# Side-chain changes in a minibinder against a DUF2794 protein

The starting design was a 64-residue minibinder set against a DUF2794 domain-containing protein from Alphaproteobacteria. Every structure and binding outcome described here was computed, not measured.

Target sequence: MDERIGAEPRSQDSSNRVVPFPTAPVVPQVAFDRSELRTLFNLYGRMVSAGEWRDYALDFRRDKAVFSIYRRSSETALFRVEKDPKLARRQGAYSVISAAGIVLKRGHDLARVLAVLEKPLRVV

Starting binder: QYIIRMRPGGLSKEEIEEEIKEAQYMIDYYENNSFENISEDFKEQIIEIYKLSKKIAKKLLKKQ

Here is the predicted structure of the unmutated complex.
Amino acid sequence: MDERIGAEPRSQDSSNRVVPFPTAPVVPQVAFDRSELRTLFNLYGRMVSAGEWRDYALDFRRDKAVFSIYRRSSETALFRVEKDPKLARRQGAYSVISAAGIVLKRGHDLARVLAVLEKPLRVV
Amino acid sequence: QYIIRMRPGGLSKEEIEEEIKEAQYMIDYYENNSFENISEDFKEQIIEIYKLSKKIAKKLLKKQ
Repeated sequence: MDERIGAEPRSQDSSNRVVPFPTAPVVPQVAFDRSELRTLFNLYGRMVSAGEWRDYALDFRRDKAVFSIYRRSSETALFRVEKDPKLARRQGAYSVISAAGIVLKRGHDLARVLAVLEKPLRVV
Repeated sequence: QYIIRMRPGGLSKEEIEEEIKEAQYMIDYYENNSFENISEDFKEQIIEIYKLSKKIAKKLLKKQ
């Protein structure tokens, strides 16, 4: 009969952590709005629960917002989801881009663009 | 440029609990402070991101 070894260590304080915030004048940032964030996190939540994804990163730049998806924290992103307002009147503001830099889907509706990530990809 | 990185996937129960505490710390930090170089709209979006991430981490904790 195996018994688990040891008690859990106490949670450590994070008092020595560097708090991220801007240190320079704020330039207008492209960001995901509340509806877009909920759409992204609903997908992310399902995929991390299924064991398919692990980490995310959000990067708000002057020209675009980027939601990156990782299998492991030390790897390059599996996928990037970009919002680029300059494309909104063209092919659409939203893109899903693979690790290889290939645009898998672009369009005007975030949910429809994200659907490409919910289907199995076949290598031919 | 502003980057948020969270790591709830593949974590132990204890690590998920720490992610929840960190998210809450960041929510409290942004809610209780004013920043001259961040608009109020952007601050609210940062707070929303941490709230969503905390919700996901709590769901992962319940699955255990």

The binder's first strand ran alongside a target strand, with Tyr2, Ile4 and Met6 making backbone hydrogen bonds to target Phe60, Leu58 and Tyr56. Its second helix laid Ile49, Leu52, Ile56 and Leu60 along a target helix, from Leu37 to Ser49. Each round altered the best design so far, called the parent, and was judged against it.

## Round 1: Ser53 to Phe

Changing Ser53 to Phe reduced predicted binding, so the parent stayed. This second-helix serine had hydrogen-bonded to target Tyr56, which phenylalanine only grazed. The binder shifted and its Arg5 lost a salt bridge to target Asp55, suggesting that the ring was too bulky here.

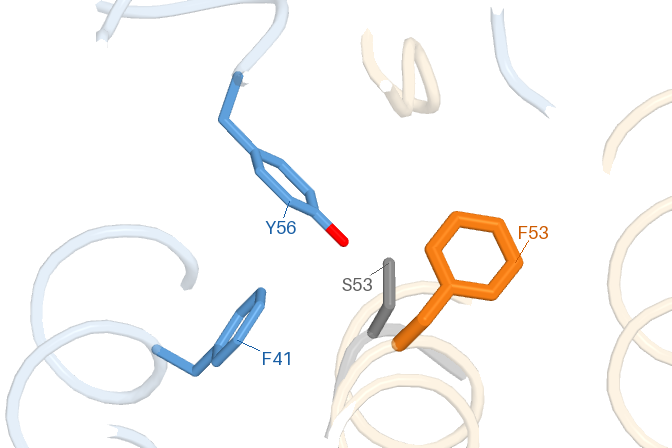
Ser53 to Phe, with the old side chain gray, the new one orange, and target Phe41 and Tyr56 blue. The close-ups each come from a single predicted structure, whose polar contacts are dashed; the text counts only contacts that most of the models share.

## Round 2: Glu22 to Ile, Leu52 to His, Leu60 to Val

Together, Glu22 to Ile, Leu52 to His and Leu60 to Val gave a predicted loss and were dropped. Leu52 had rested against target Leu37 and Phe41, and Leu60 against target Val48 and Ser49, while first-helix Glu22 had no consistent partner. The variant could not be placed reliably. Polar histidine may suit that greasy patch poorly, but no change was tested alone.

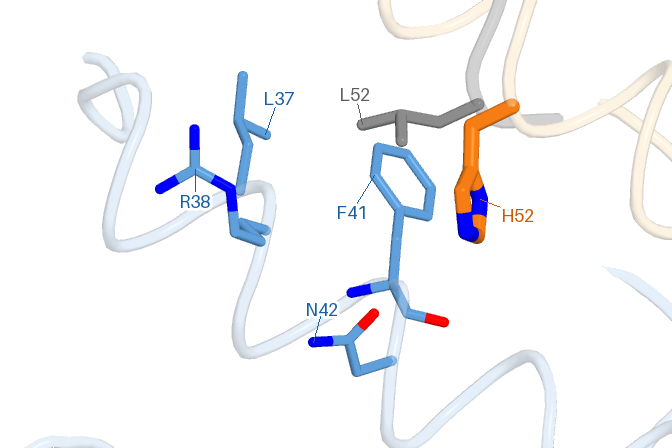
Leu52 to His, with target Leu37, Arg38 and Phe41.

## Round 3: Ile49 to Val

Ile49 to Val improved predicted binding and was carried forward. Valine kept target Leu37 and Leu58, gave up Phe60, and reached Phe41 and Tyr56. Being a carbon smaller may have let the helix settle differently: binder Phe42 now met target Ala31, and binder Leu52 met target Arg38.

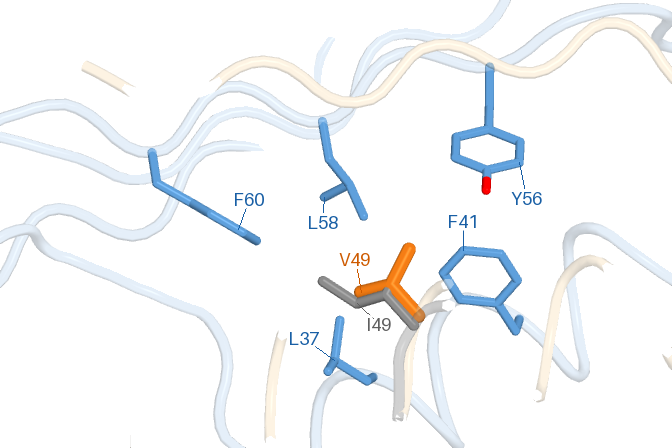
Ile49 to Val, with target Leu37, Phe41, Tyr56, Leu58 and Phe60.

## Round 4: Ile56 to Val

With Ile56 to Val, predicted binding was essentially unchanged, and isoleucine remained. The shorter side chain still covered target Tyr44 and Gly45 but no longer reached Phe41, a contact that apparently mattered little.

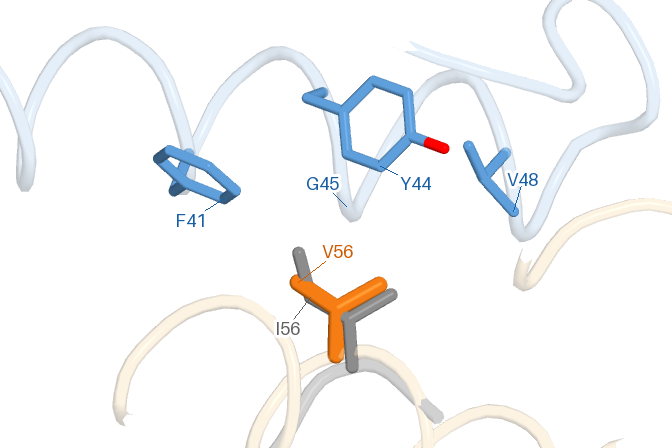
Ile56 to Val, with target Phe41, Tyr44 and Gly45.

## Round 5: Ile56 to Trp

Ile56 to Trp brought a large predicted loss and was discarded. Isoleucine had fitted against target Phe41, Tyr44 and Gly45, whereas tryptophan yielded no dependable arrangement of the complex. Glycine lets helices approach closely, so there was probably room for isoleucine or valine but not a double ring.

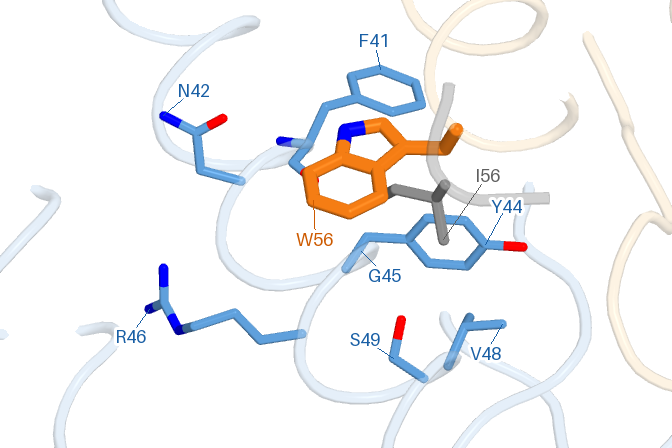
Ile56 to Trp, with target Phe41, Tyr44, Gly45 and Val48.

## Round 6: Asn37 to Gly

The design with Asn37 to Gly was expected to be a stronger binder and became the parent. This loop position only brushed the target, at Pro25 and Val26 before and Val26 and Val27 after, so its own contacts do not explain the result. Glycine's flexibility may have allowed the accompanying shift, which brought binder Pro8 against target Tyr56 and binder Leu11 against target Arg54.

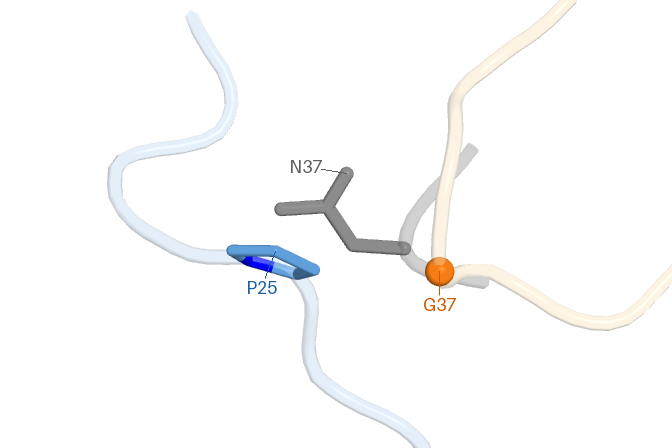
Asn37 to Gly near target Pro25, with the old binder overlaid on the new pose.

## Round 7: Gln1 to Lys, Ile4 to Trp, Tyr25 to Asp

Combining Gln1 to Lys, Ile4 to Trp and Tyr25 to Asp sharply reduced predicted binding, and none was kept. Lysine lost glutamine's hydrogen bond to target Asp59. Tryptophan preserved the backbone bond to target Leu58 and leaned on Leu58 and Phe60, while binder position 25 had no lasting contact either way. Binder Tyr2, Pro8 and Leu11 lost packing as the pose moved. Crowding by tryptophan is plausible, though the changes cannot be separated.

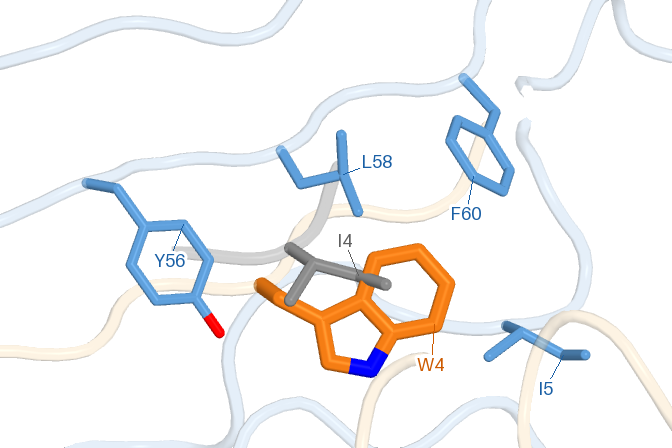
Ile4 to Trp, with target Tyr56, Leu58 and Phe60.

## Round 8: Ile4 to Phe, Glu36 to Trp, Val49 to Trp

Ile4 to Phe, Glu36 to Trp and Val49 to Trp were expected to make a much weaker binder, so the parent stood. Phenylalanine retained the backbone bond to target Leu58, and loop position 36 remained unengaged. Trp49 traded valine's fit against target Leu37, Tyr56 and Leu58 for contact with Phe41 and a hydrogen bond to Tyr56. Binder Tyr2, Arg5 and Leu11 lost packing, perhaps because the combined bulk displaced the binder.

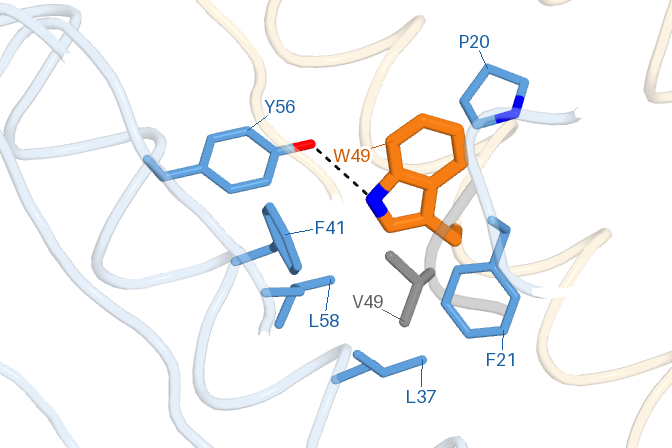
Val49 to Trp, with target Leu37, Phe41, Tyr56 and Leu58.

## Round 9: Phe42 to Met

A large predicted loss followed Phe42 to Met, which was set aside. In the second helix, phenylalanine had touched target Pro28, Ala31 and Phe60; methionine touched Gln29 and Phe60. The binder moved, making new contacts through Tyr2 and Gly9 but losing packing against target Phe60, Tyr56 and Arg54 through Tyr2, Pro8 and Leu11. In this parent, the ring may have steadied the pose.

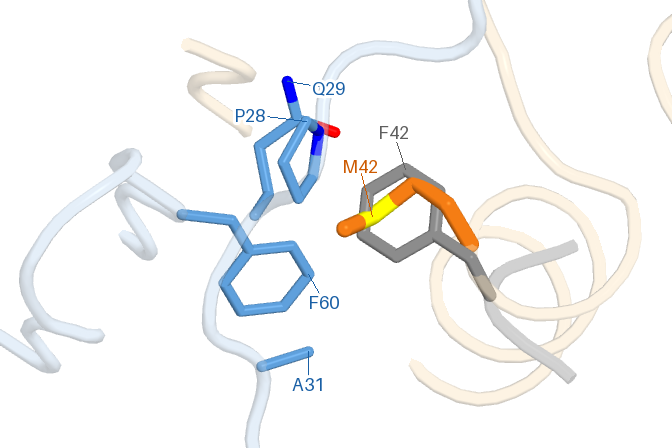
Phe42 to Met, with target Pro28, Gln29, Ala31 and Phe60.

## Round 10: Pro8 to Leu

Pro8 to Leu produced a predicted gain and was adopted. In the loop after the binder's first strand, leucine stayed against target Tyr44 and left Tyr56, while its backbone formed hydrogen bonds to target Tyr44 and Arg54. Proline lacks an amide hydrogen and restricts the chain, so freeing the backbone may have mattered most. Binder Gly9 also bonded to target Arg54, and Tyr2 and Ile38 reached target Phe21, although binder Leu11 and Ser53 lost some packing.

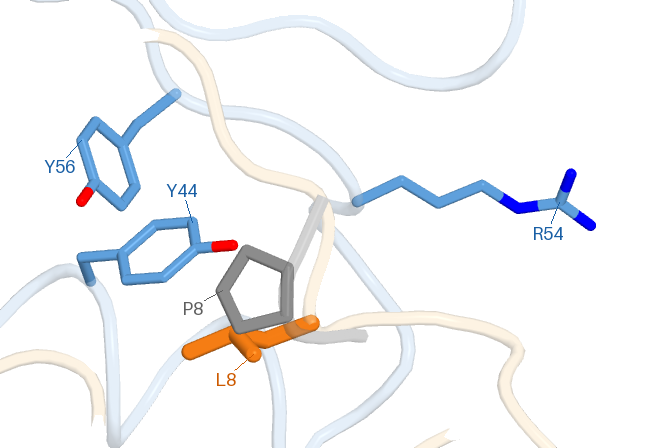
Pro8 to Leu, with target Tyr44, Arg54 and Tyr56.

## Round 11: Gln1 to Ser, Phe42 to Met, Gln45 to Ile

Gln1 to Ser, Phe42 to Met and Gln45 to Ile jointly improved predicted binding, and all entered the parent. Serine kept the hydrogen bond to target Asp59 and touched Arg61. Methionine held target Ala31 and Phe60, exchanging Pro28 for Gln29. Where Gln45 had only skimmed the surface, isoleucine nestled against target Asp33, Leu37 and Phe60. The recent contacts with target Phe21 disappeared.

Methionine alone had fared badly in round 9, so context evidently mattered. Ile45, a helical turn away, may have complemented it, but Ser1 and the inherited Leu8 also differed.

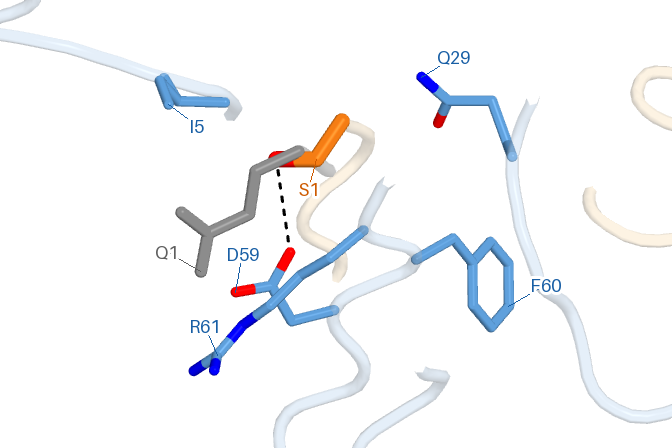
Gln1 to Ser, with target Asp59, Phe60 and Arg61.

## Round 12: Glu22 to Trp

Glu22 to Trp left predicted binding about the same and was not retained. Unlike glutamate, tryptophan reached from the first helix to target Arg17. Binder Tyr2 slipped off target Phe60, however, possibly offsetting the new contact.

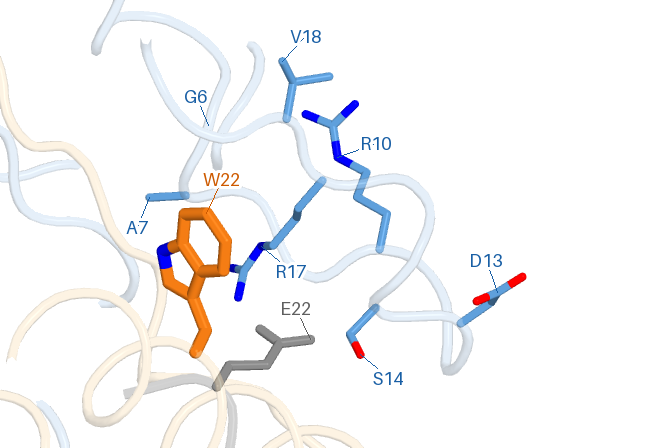
Glu22 to Trp, with target Ser14, Arg17 and Val18.

## Round 13: Tyr29 to Val

Changing Tyr29 to Val gave neither a predicted gain nor a loss, and tyrosine stayed. Although this first-helix position had touched target Val19 at the start, neither residue now engaged the target consistently, which probably explains the tolerance.

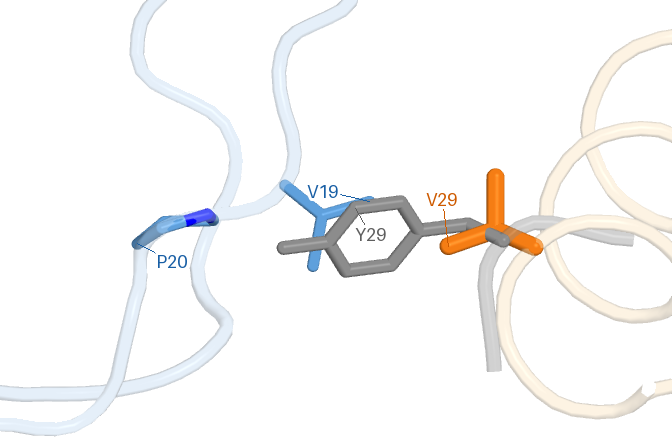
Tyr29 to Val, with target Val19 and Pro20.

## Round 14: Glu36 to Asn

The Glu36 to Asn variant was expected to bind about as well as the parent, which was kept. The loop glutamate's glancing contacts with target Pro22, Thr23 and Ala24 vanished, as did binder Tyr2's packing against target Phe60, apparently at little cost.

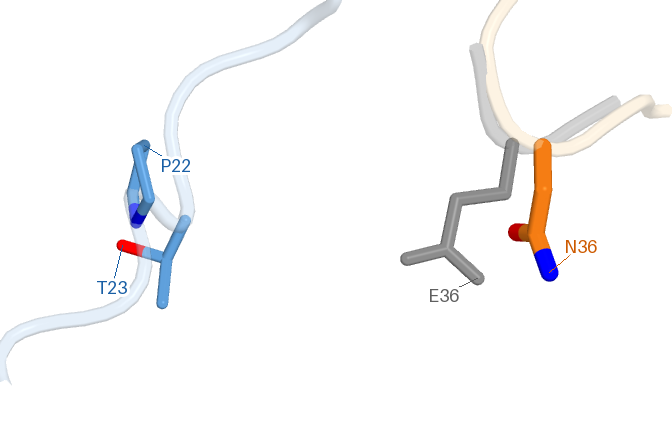
Glu36 to Asn, with target Pro22 and Thr23.

## Round 15: Arg5 to Leu

Arg5 to Leu reduced predicted binding and was rejected. From the binder's strand, arginine had formed a salt bridge with target Asp55, lain across Ala57 and Tyr70, and hydrogen-bonded to the Ser73 backbone. Leucine kept only Ala57, and binder Arg7 and Leu8 also lost contacts. This site seemed to reward arginine's reach and charge.

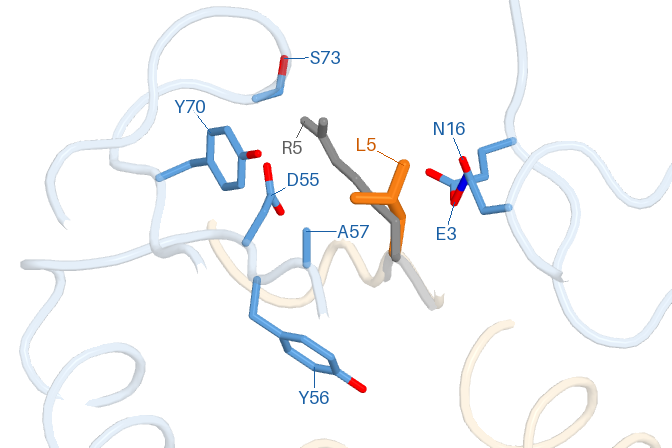
Arg5 to Leu, with target Asp55, Ala57, Tyr70 and Ser73.

## Round 16: Glu48 to Gln

After Glu48 to Gln, predicted binding was effectively unchanged, so glutamate remained. Both second-helix residues lay against target Arg34 and Leu37, but glutamine replaced the salt bridge to Arg34 with a hydrogen bond to its backbone. Binder Tyr2 and Leu52 lost some packing. The charge appeared dispensable, perhaps because the new bond compensated.

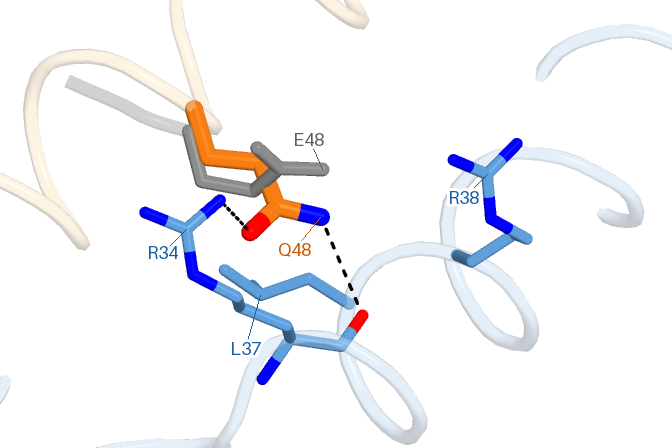
Glu48 to Gln, with target Arg34, Leu37 and Arg38.

## The final design and what the target wants

The best design came from round 11 and was expected to be a far stronger binder than the start. It carried Gln1 to Ser, Pro8 to Leu, Asn37 to Gly, Phe42 to Met, Gln45 to Ile and Ile49 to Val.

Final binder: SYIIRMRLGGLSKEEIEEEIKEAQYMIDYYENNSFEGISEDMKEIIIEVYKLSKKIAKKLLKKQ

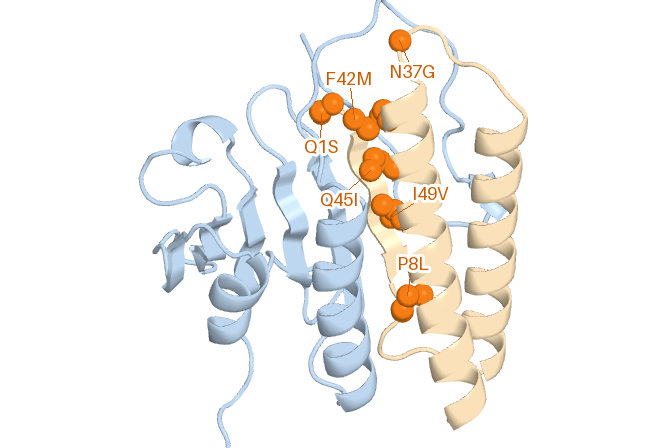
The final complex, with the target pale blue, the binder pale orange, and side chains that differ from the start as orange spheres.

The predictions favored a binder strand paired with the target through positions 2, 4 and 6, with arginine at 5 reaching target Asp55. In the binder's loops they preferred leucine to proline at 8 and glycine to asparagine at 37, possibly for backbone freedom.

Along the second helix, they favored moderately sized hydrophobic side chains: valine at 49, isoleucine or valine at 56, and the original leucines at 52 and 60, with a small, hydrogen-bonding serine at 53. Met42 was favored only in company with Ile45, Ser1 and Leu8. Binder positions 22, 29, 36 and 48 tolerated the single changes tried. The predictions argued against replacing Arg5 with leucine and against large aromatics in the closely fitted interface, directly at 53 and 56 and more tentatively at 4 and 49.